Biochemist: What are the two sequences?

Structural biologist: The target is the nitrogenase-stabilizing/protective protein NifW from Gammaproteobacteria, possibly just one domain of it: MEQALDYFEIGYESKFINEHRSQIVKRFNGNLILAKPDDWFAARRTLKNAYCKVQRSQFTKETRQACRGCTTCQRC

The starting binder is a nanobody, numbered sequentially along its chain: QVQLQESGGGLVQAGGSLRLSCAASGRTFSTYSMGWFRQAPGKEREFVAAISMSGGSTYDADSVKGRFAISRDNAKNTVYLQMNSLKPEDTAVYYCAASELYLLLRRFGLADYWGQGTQVTVSS

Backbone model:
């Protein structure tokens, strides 16, 4: 996984990768199946979008716990 | 870390058969999709076949379709390439590869780990 992120010039934190590896791999494979990218830019976009989605899901979970009573936690 | 070691290469007559093996050392073999690639002298490395981590999906290059079959045994941490109806143009060094990302392995030749390679020579 890390070699692919390096090849596509996608920034990542090793700790985050290790903590969420199975979830990230599952979403990468799912998004690659749907998008079927044919070039470096399309593949980069596919993987970056999937990585960001995993990151946002963790923020939403933590923010939801921290924002008890909040009505708008979408930007956390 | 995963280490890959190919075996089973050698010299074979055209029309013959050969089975390559790739032994993986590591606890997480079942989380990797596996592939075979080959490189002939003076050519770029080319995709031969790939198998998903469960073994439920396989994909063969058009040049070997119907002649080669990839398989895996997750209990033995081993992937195989059965090569039938061999042709002189199949002469190459064959490499085993492992990736968590099946479509990147298959479409971009991107792998996390590579074997050392095994020579296959098909005589006419």

Biochemist: Where do they meet?

Structural biologist: The nanobody's CDR3 loop lies against a mostly helical site that includes the target's Tyr7, Phe8, Arg21, Phe28 and Leu32, along with its N-terminus and a loop from Lys36 to Asp39. All the structures and binding changes here are computed predictions, not observations.

Biochemist: Taking the binder's CDR3 mutations in turn, what happens with Glu100 to Val and Leu110 to Met?

Structural biologist: That variant is predicted to bind far worse. Valine stays against the target's Val25 but cannot make the glutamate's salt bridge to Arg21 or its hydrogen bond to the Met1 backbone. Methionine keeps the target's Tyr7 and loses Phe8. Either change could be responsible, and the starting sequence remains the working design.

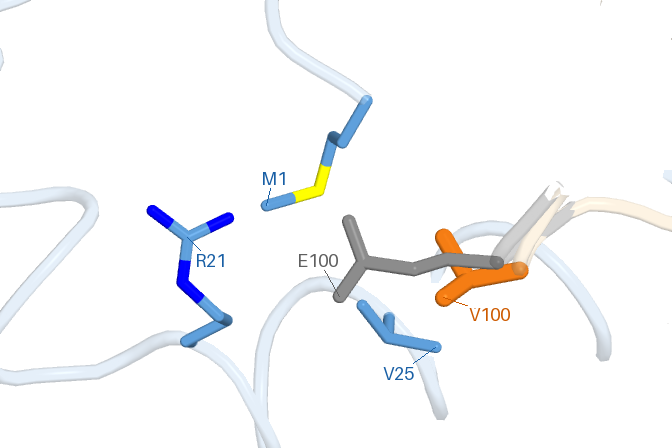
Glu100 to Val near the target's Met1, Arg21 and Val25, with the old side chain gray, the new one orange and target residues blue. Only one of the repeated predictions is pictured each time, with dashes for its possible hydrogen bonds; only those that persist from model to model count as bonds in the text.

Biochemist: And Tyr102 to Ser with Arg107 to Glu?

Structural biologist: It comes out behind in the prediction. Serine preserves the backbone hydrogen bond to the target's Asn29, but reversing the charge at 107 removes a salt bridge to the target's Asp38. That is a plausible cause, though the serine may contribute.

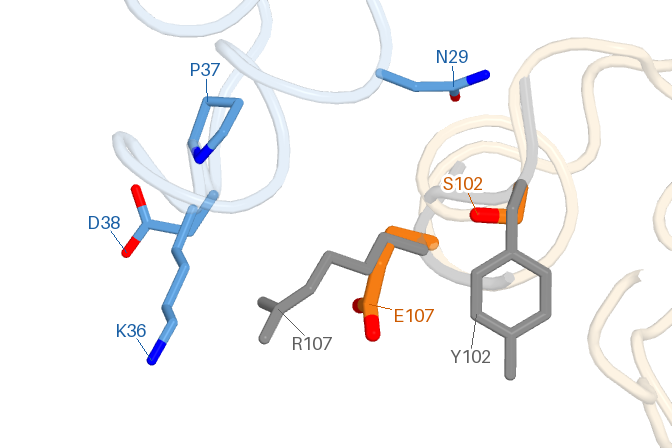
Arg107 to Glu and Tyr102 to Ser, with the target's Asn29 and Lys36 to Asp38.

Biochemist: What about Leu103 to Phe?

Structural biologist: This mutation is predicted to stabilize the complex, and it enters the working design. Leucine touches the target's Leu32 and Ile33, whereas phenylalanine keeps Leu32 and trades Ile33 for Lys36 and Pro37. A broad ring probably suits the nonpolar surface offered by the proline and the lysine's carbon chain.

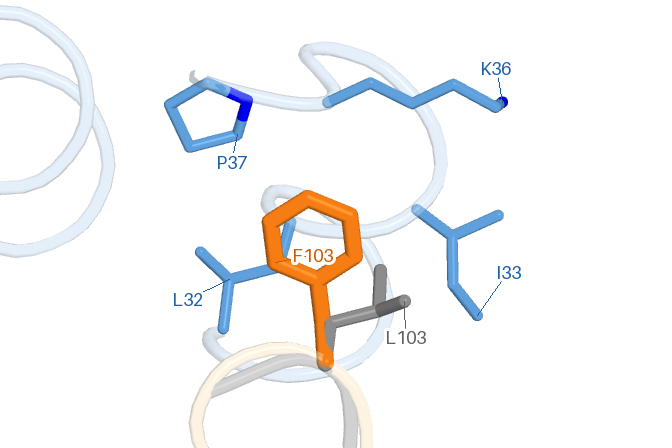
Leu103 to Phe beside the target's Leu32, Ile33, Lys36 and Pro37.

Biochemist: How does Leu110 to Val compare?

Structural biologist: Predicted binding is essentially unchanged. The shorter side chain holds on to the target's Tyr7 and exchanges Phe8 for Ala4, while the binder's Leu104 picks up the target's Leu47. These shifts may cancel out. The working design keeps leucine.

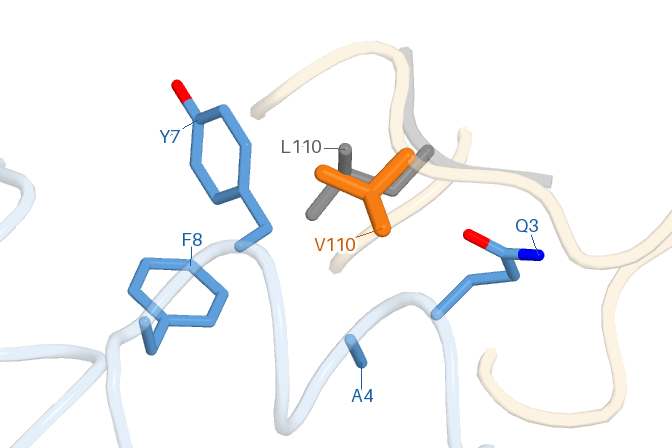
Leu110 to Val with the target's Gln3, Ala4, Tyr7 and Phe8.

Biochemist: What comes of Tyr102 to Leu together with Phe103 to Tyr?

Structural biologist: The pair comes out ahead in the prediction, and both mutations join the working design. Position 102 only grazes the target's Asn29, before and after. Tyr103 retains the ring's contacts with the target's Leu32, Lys36 and Pro37 and adds hydrogen bonds to the backbone of the latter two. A hydroxyl suits a loop with exposed backbone groups, which makes it the likelier explanation, but no variant separates the two changes.

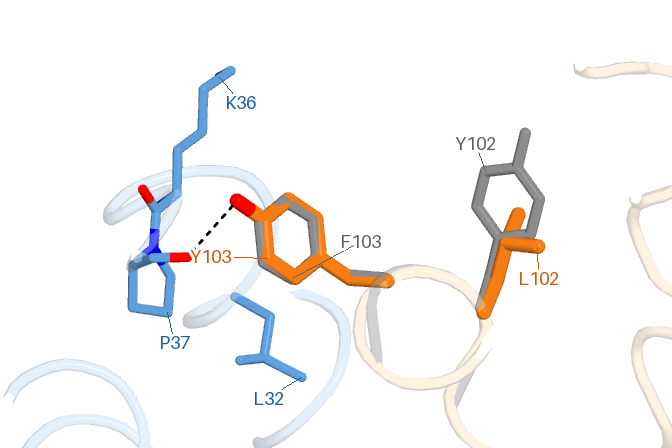
Phe103 to Tyr and Tyr102 to Leu, with the target's Leu32, Lys36 and Pro37.

Biochemist: And Leu101 to Val plus Phe108 to His?

Structural biologist: They are predicted to destabilize the complex severely. In the working design, Leu101 rests against the target's Phe28, and Phe108 lies among its Phe8, Pro37, Asp38, Asp39 and Ala43. The variant cannot be placed reliably, so its contacts are unknown. A shorter side chain and a more polar ring might each weaken that packing.

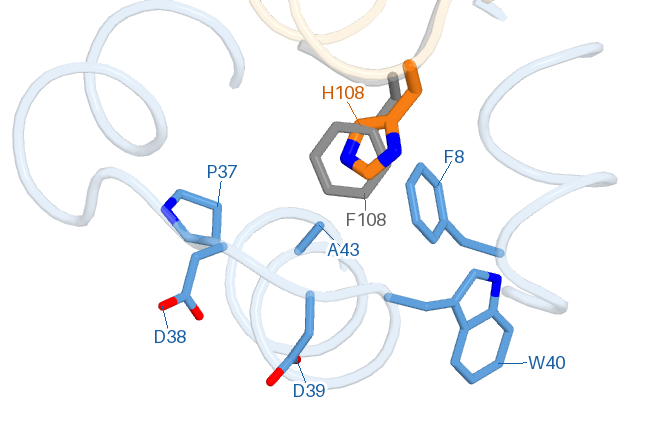
Phe108 to His among the target's Phe8, Pro37 to Trp40 and Ala43.

Biochemist: What about Leu104 to Tyr with Asp112 to Lys?

Structural biologist: Predicted binding is much worse, with no trustworthy arrangement of the complex. The mutations replace a leucine lying against the target's Phe8 and Leu32 and an aspartate that hydrogen-bonds to its Met1 backbone. Extra bulk or the reversed charge could be at fault.

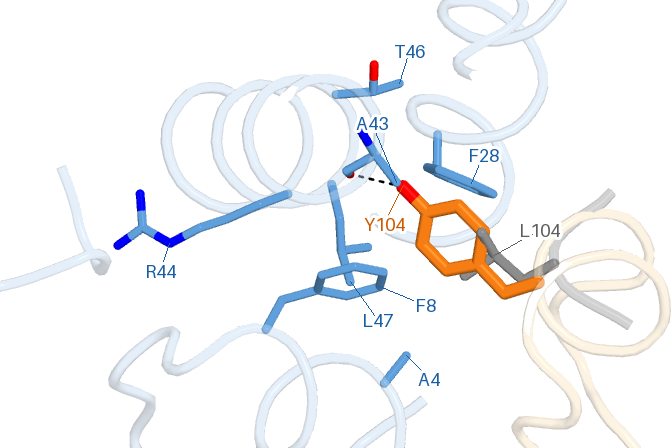
Leu104 to Tyr with target residues including Ala4, Phe8, Phe28 and Leu47.

Biochemist: Suppose Leu101 goes to Thr and Leu104 to Met?

Structural biologist: That variant falls far behind in the prediction. Threonine still touches the target's Phe28, and methionine still touches Phe8 and Leu32, so the contacts don't explain the drop.

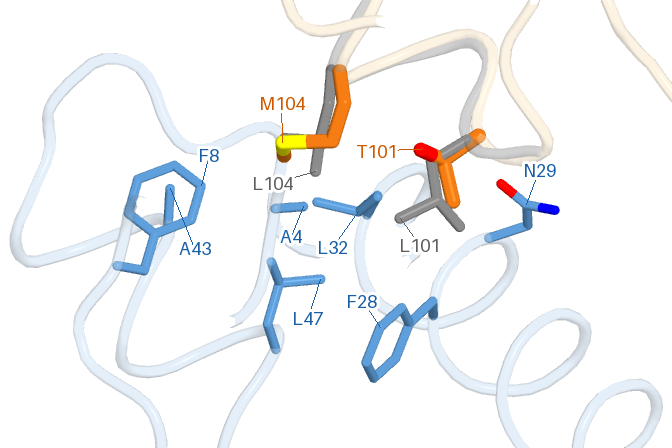
Leu104 to Met and Leu101 to Thr, with the target's Phe8, Phe28, Leu32 and nearby residues.

Biochemist: And Leu104 to Phe alone?

Structural biologist: It is predicted to bind much worse. The ring keeps the target's Phe8 and Leu32 and also reaches Ala4, Ala43 and Leu47. Touching more residues need not mean fitting better, and I would infer that this hydrophobic space is sensitive to side-chain shape.

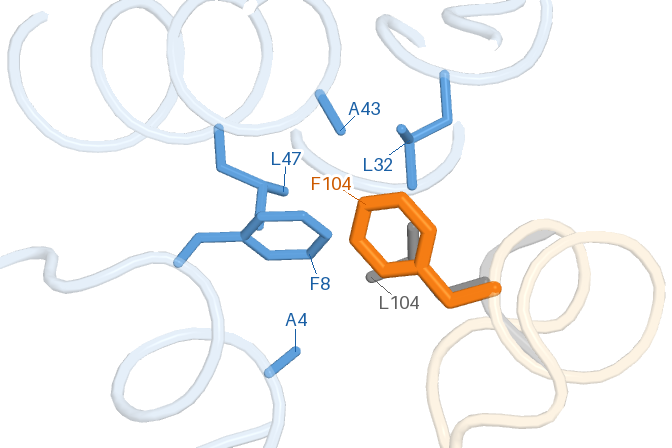
Leu104 to Phe among the target's Ala4, Phe8, Leu32, Ala43 and Leu47.

Biochemist: What do Leu101 to Trp and Leu110 to Phe do?

Structural biologist: The prediction is a strongly destabilized complex. Tryptophan adds the target's Met1 and Ala4 to Phe28, while phenylalanine keeps Tyr7 and swaps Phe8 for Gln3 and Ala4. The binder's Glu100 also loses its salt bridge to Arg21. Two large rings may shift CDR3 out of position.

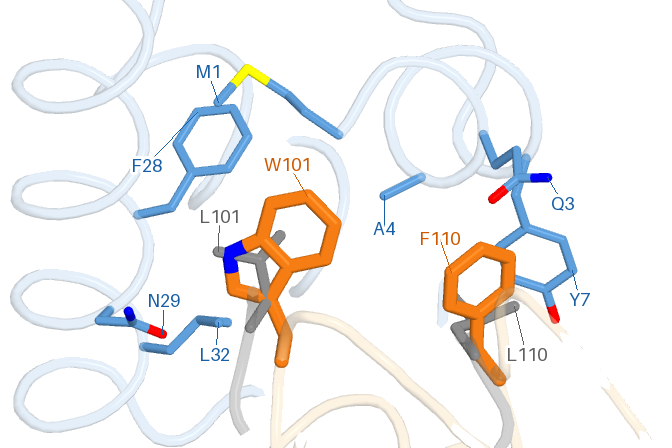
Leu101 to Trp and Leu110 to Phe, with target residues including Met1, Ala4, Tyr7 and Phe28.

Biochemist: How about Glu100 to Asn with Phe108 to Tyr?

Structural biologist: This pair comes out far behind in the prediction. Neutral asparagine loses the links to the target's Arg21 and Met1. Tyrosine keeps the target's Phe8 and Ala43 and hydrogen-bonds to the Asp39 backbone, but gives up the packing along Pro37 to Asp39. Both mutations that remove the charge at 100 accompany large predicted losses, though each comes with a second change.

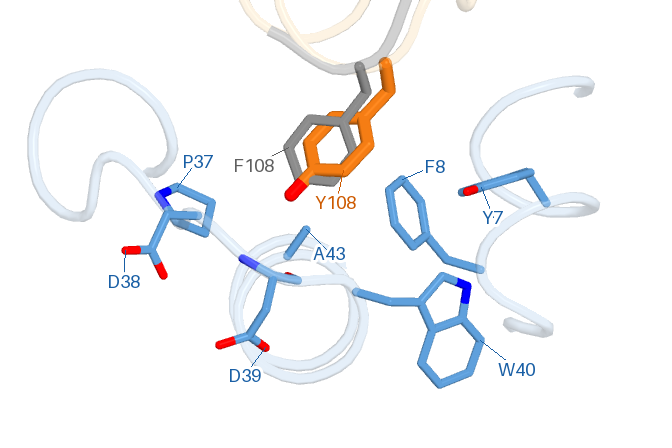
Phe108 to Tyr with the target's Tyr7, Phe8, Pro37 to Trp40 and Ala43.

Biochemist: And Leu104 to Val?

Structural biologist: It is predicted to bind worse. Valine touches the target's Ala4 and Phe28 instead of Phe8 and Leu32. The binder's Glu100 loses its backbone hydrogen bond to Asn29, and Tyr103 loses its bond to Lys36, suggesting that the loop resettles around the shorter side chain.

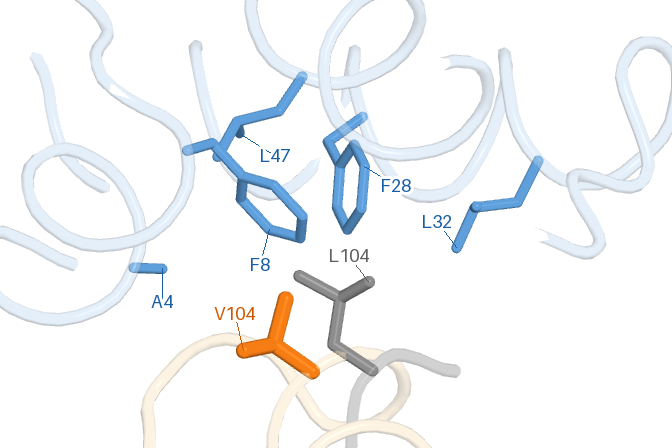
Leu104 to Val among the target's Ala4, Phe8, Phe28, Leu32 and Leu47.

Biochemist: What happens with Tyr103 to Glu?

Structural biologist: A large destabilization is predicted. Glutamate lies against the target's Leu32 and Ile33, giving up the packing and hydrogen bonds with Lys36 and Pro37. A charge beside those nonpolar side chains probably substitutes poorly for a ring, even though the binder's Arg107 now bonds to the Lys36 backbone.

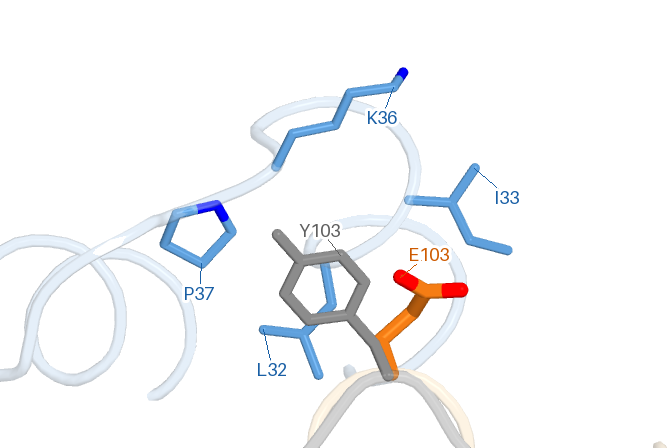
Tyr103 to Glu beside the target's Leu32, Ile33, Lys36 and Pro37.

Biochemist: And Leu104 to Ile?

Structural biologist: The prediction puts it behind the working design. Isoleucine keeps the target's Phe8 but trades Leu32 for Phe28, and the same two hydrogen bonds disappear as with valine. It is the same size as leucine but branches nearer the backbone, so shape again seems to matter.

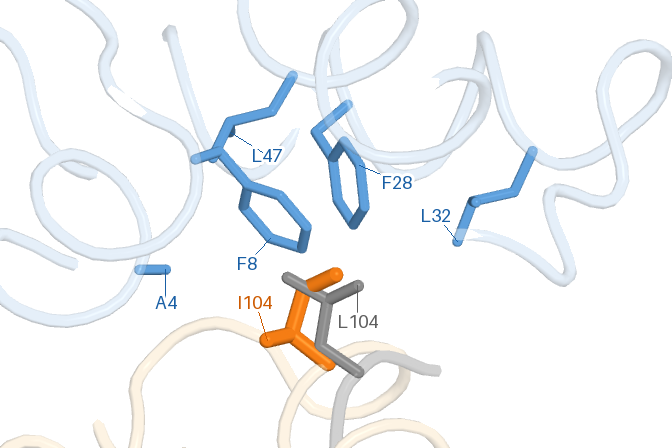
Leu104 to Ile among the target's Ala4, Phe8, Phe28, Leu32 and Leu47.

Biochemist: What about Tyr103 to Pro with Phe108 to Tyr?

Structural biologist: Together they are predicted to bind far worse. Proline reaches only the target's Leu32, and Tyr108 touches just Tyr7 and Phe8. Both positions lose hold of the target's loop around Pro37, and proline may also constrain the CDR3 backbone.

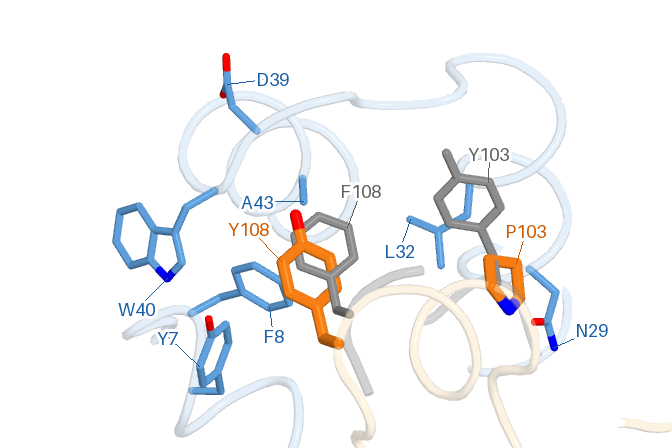
Phe108 to Tyr and Tyr103 to Pro, with target residues including Tyr7, Phe8, Leu32 and Asp39.

Biochemist: And Leu101 to Lys?

Structural biologist: It is predicted to destabilize the complex greatly, and no dependable binding geometry emerges. Leucine offers a nonpolar surface to the target's Phe28, and a charged side chain would probably be costly to bury there.

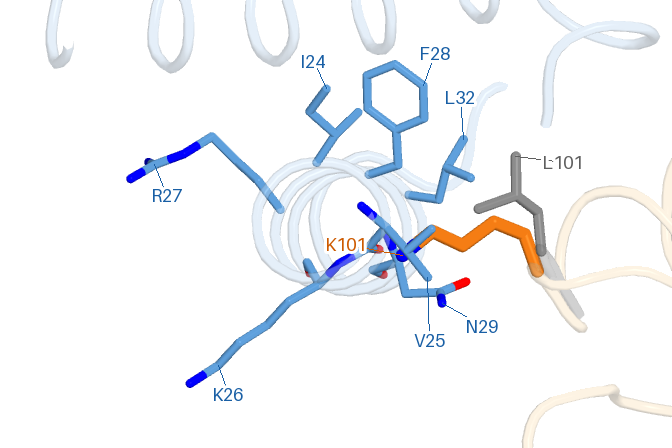
Leu101 to Lys, overlaid on the working design's pose, with the target's Ile24 to Asn29 and Leu32.

Biochemist: Which design is best overall?

Structural biologist: The working design carrying Tyr102 to Leu and Leu103 to Tyr. It is predicted to bind better than the start, with a confidently modelled interface.

Its sequence is: QVQLQESGGGLVQAGGSLRLSCAASGRTFSTYSMGWFRQAPGKEREFVAAISMSGGSTYDADSVKGRFAISRDNAKNTVYLQMNSLKPEDTAVYYCAASELLYLLRRFGLADYWGQGTQVTVSS

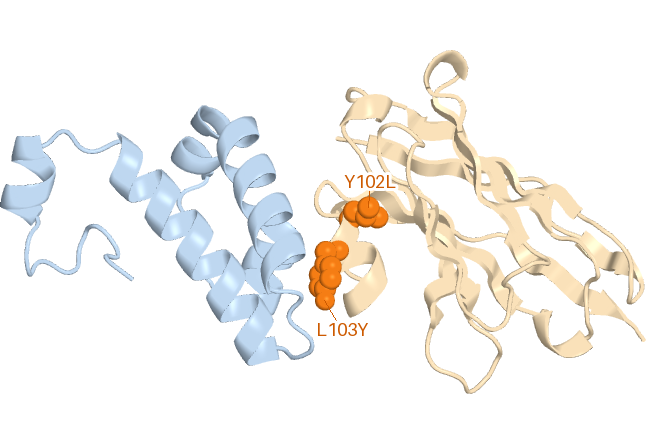
The whole final complex, with the target pale blue, the binder pale orange and the side chains that differ from the start as orange spheres.

Biochemist: So what does this target want from a binder?

Structural biologist: The predictions favor a hydrophobic CDR3 with polar anchors. Binder position 103 prefers an aromatic ring against the target's Leu32, Lys36 and Pro37, with tyrosine also able to bond to the backbone. Position 104 favors leucine against Phe8 and Leu32, and position 101 favors leucine against Phe28. The predictions also support keeping Phe108 by the target's loop, Glu100 by Arg21, Asp112 by Met1 and Arg107, though these change only in paired mutations. Position 110 accepts leucine or valine beside Tyr7, and the side chain at 102 makes little contact. The changes to avoid, on these predictions, are lysine at 101, glutamate at 103, and a ring or an earlier branch at 104.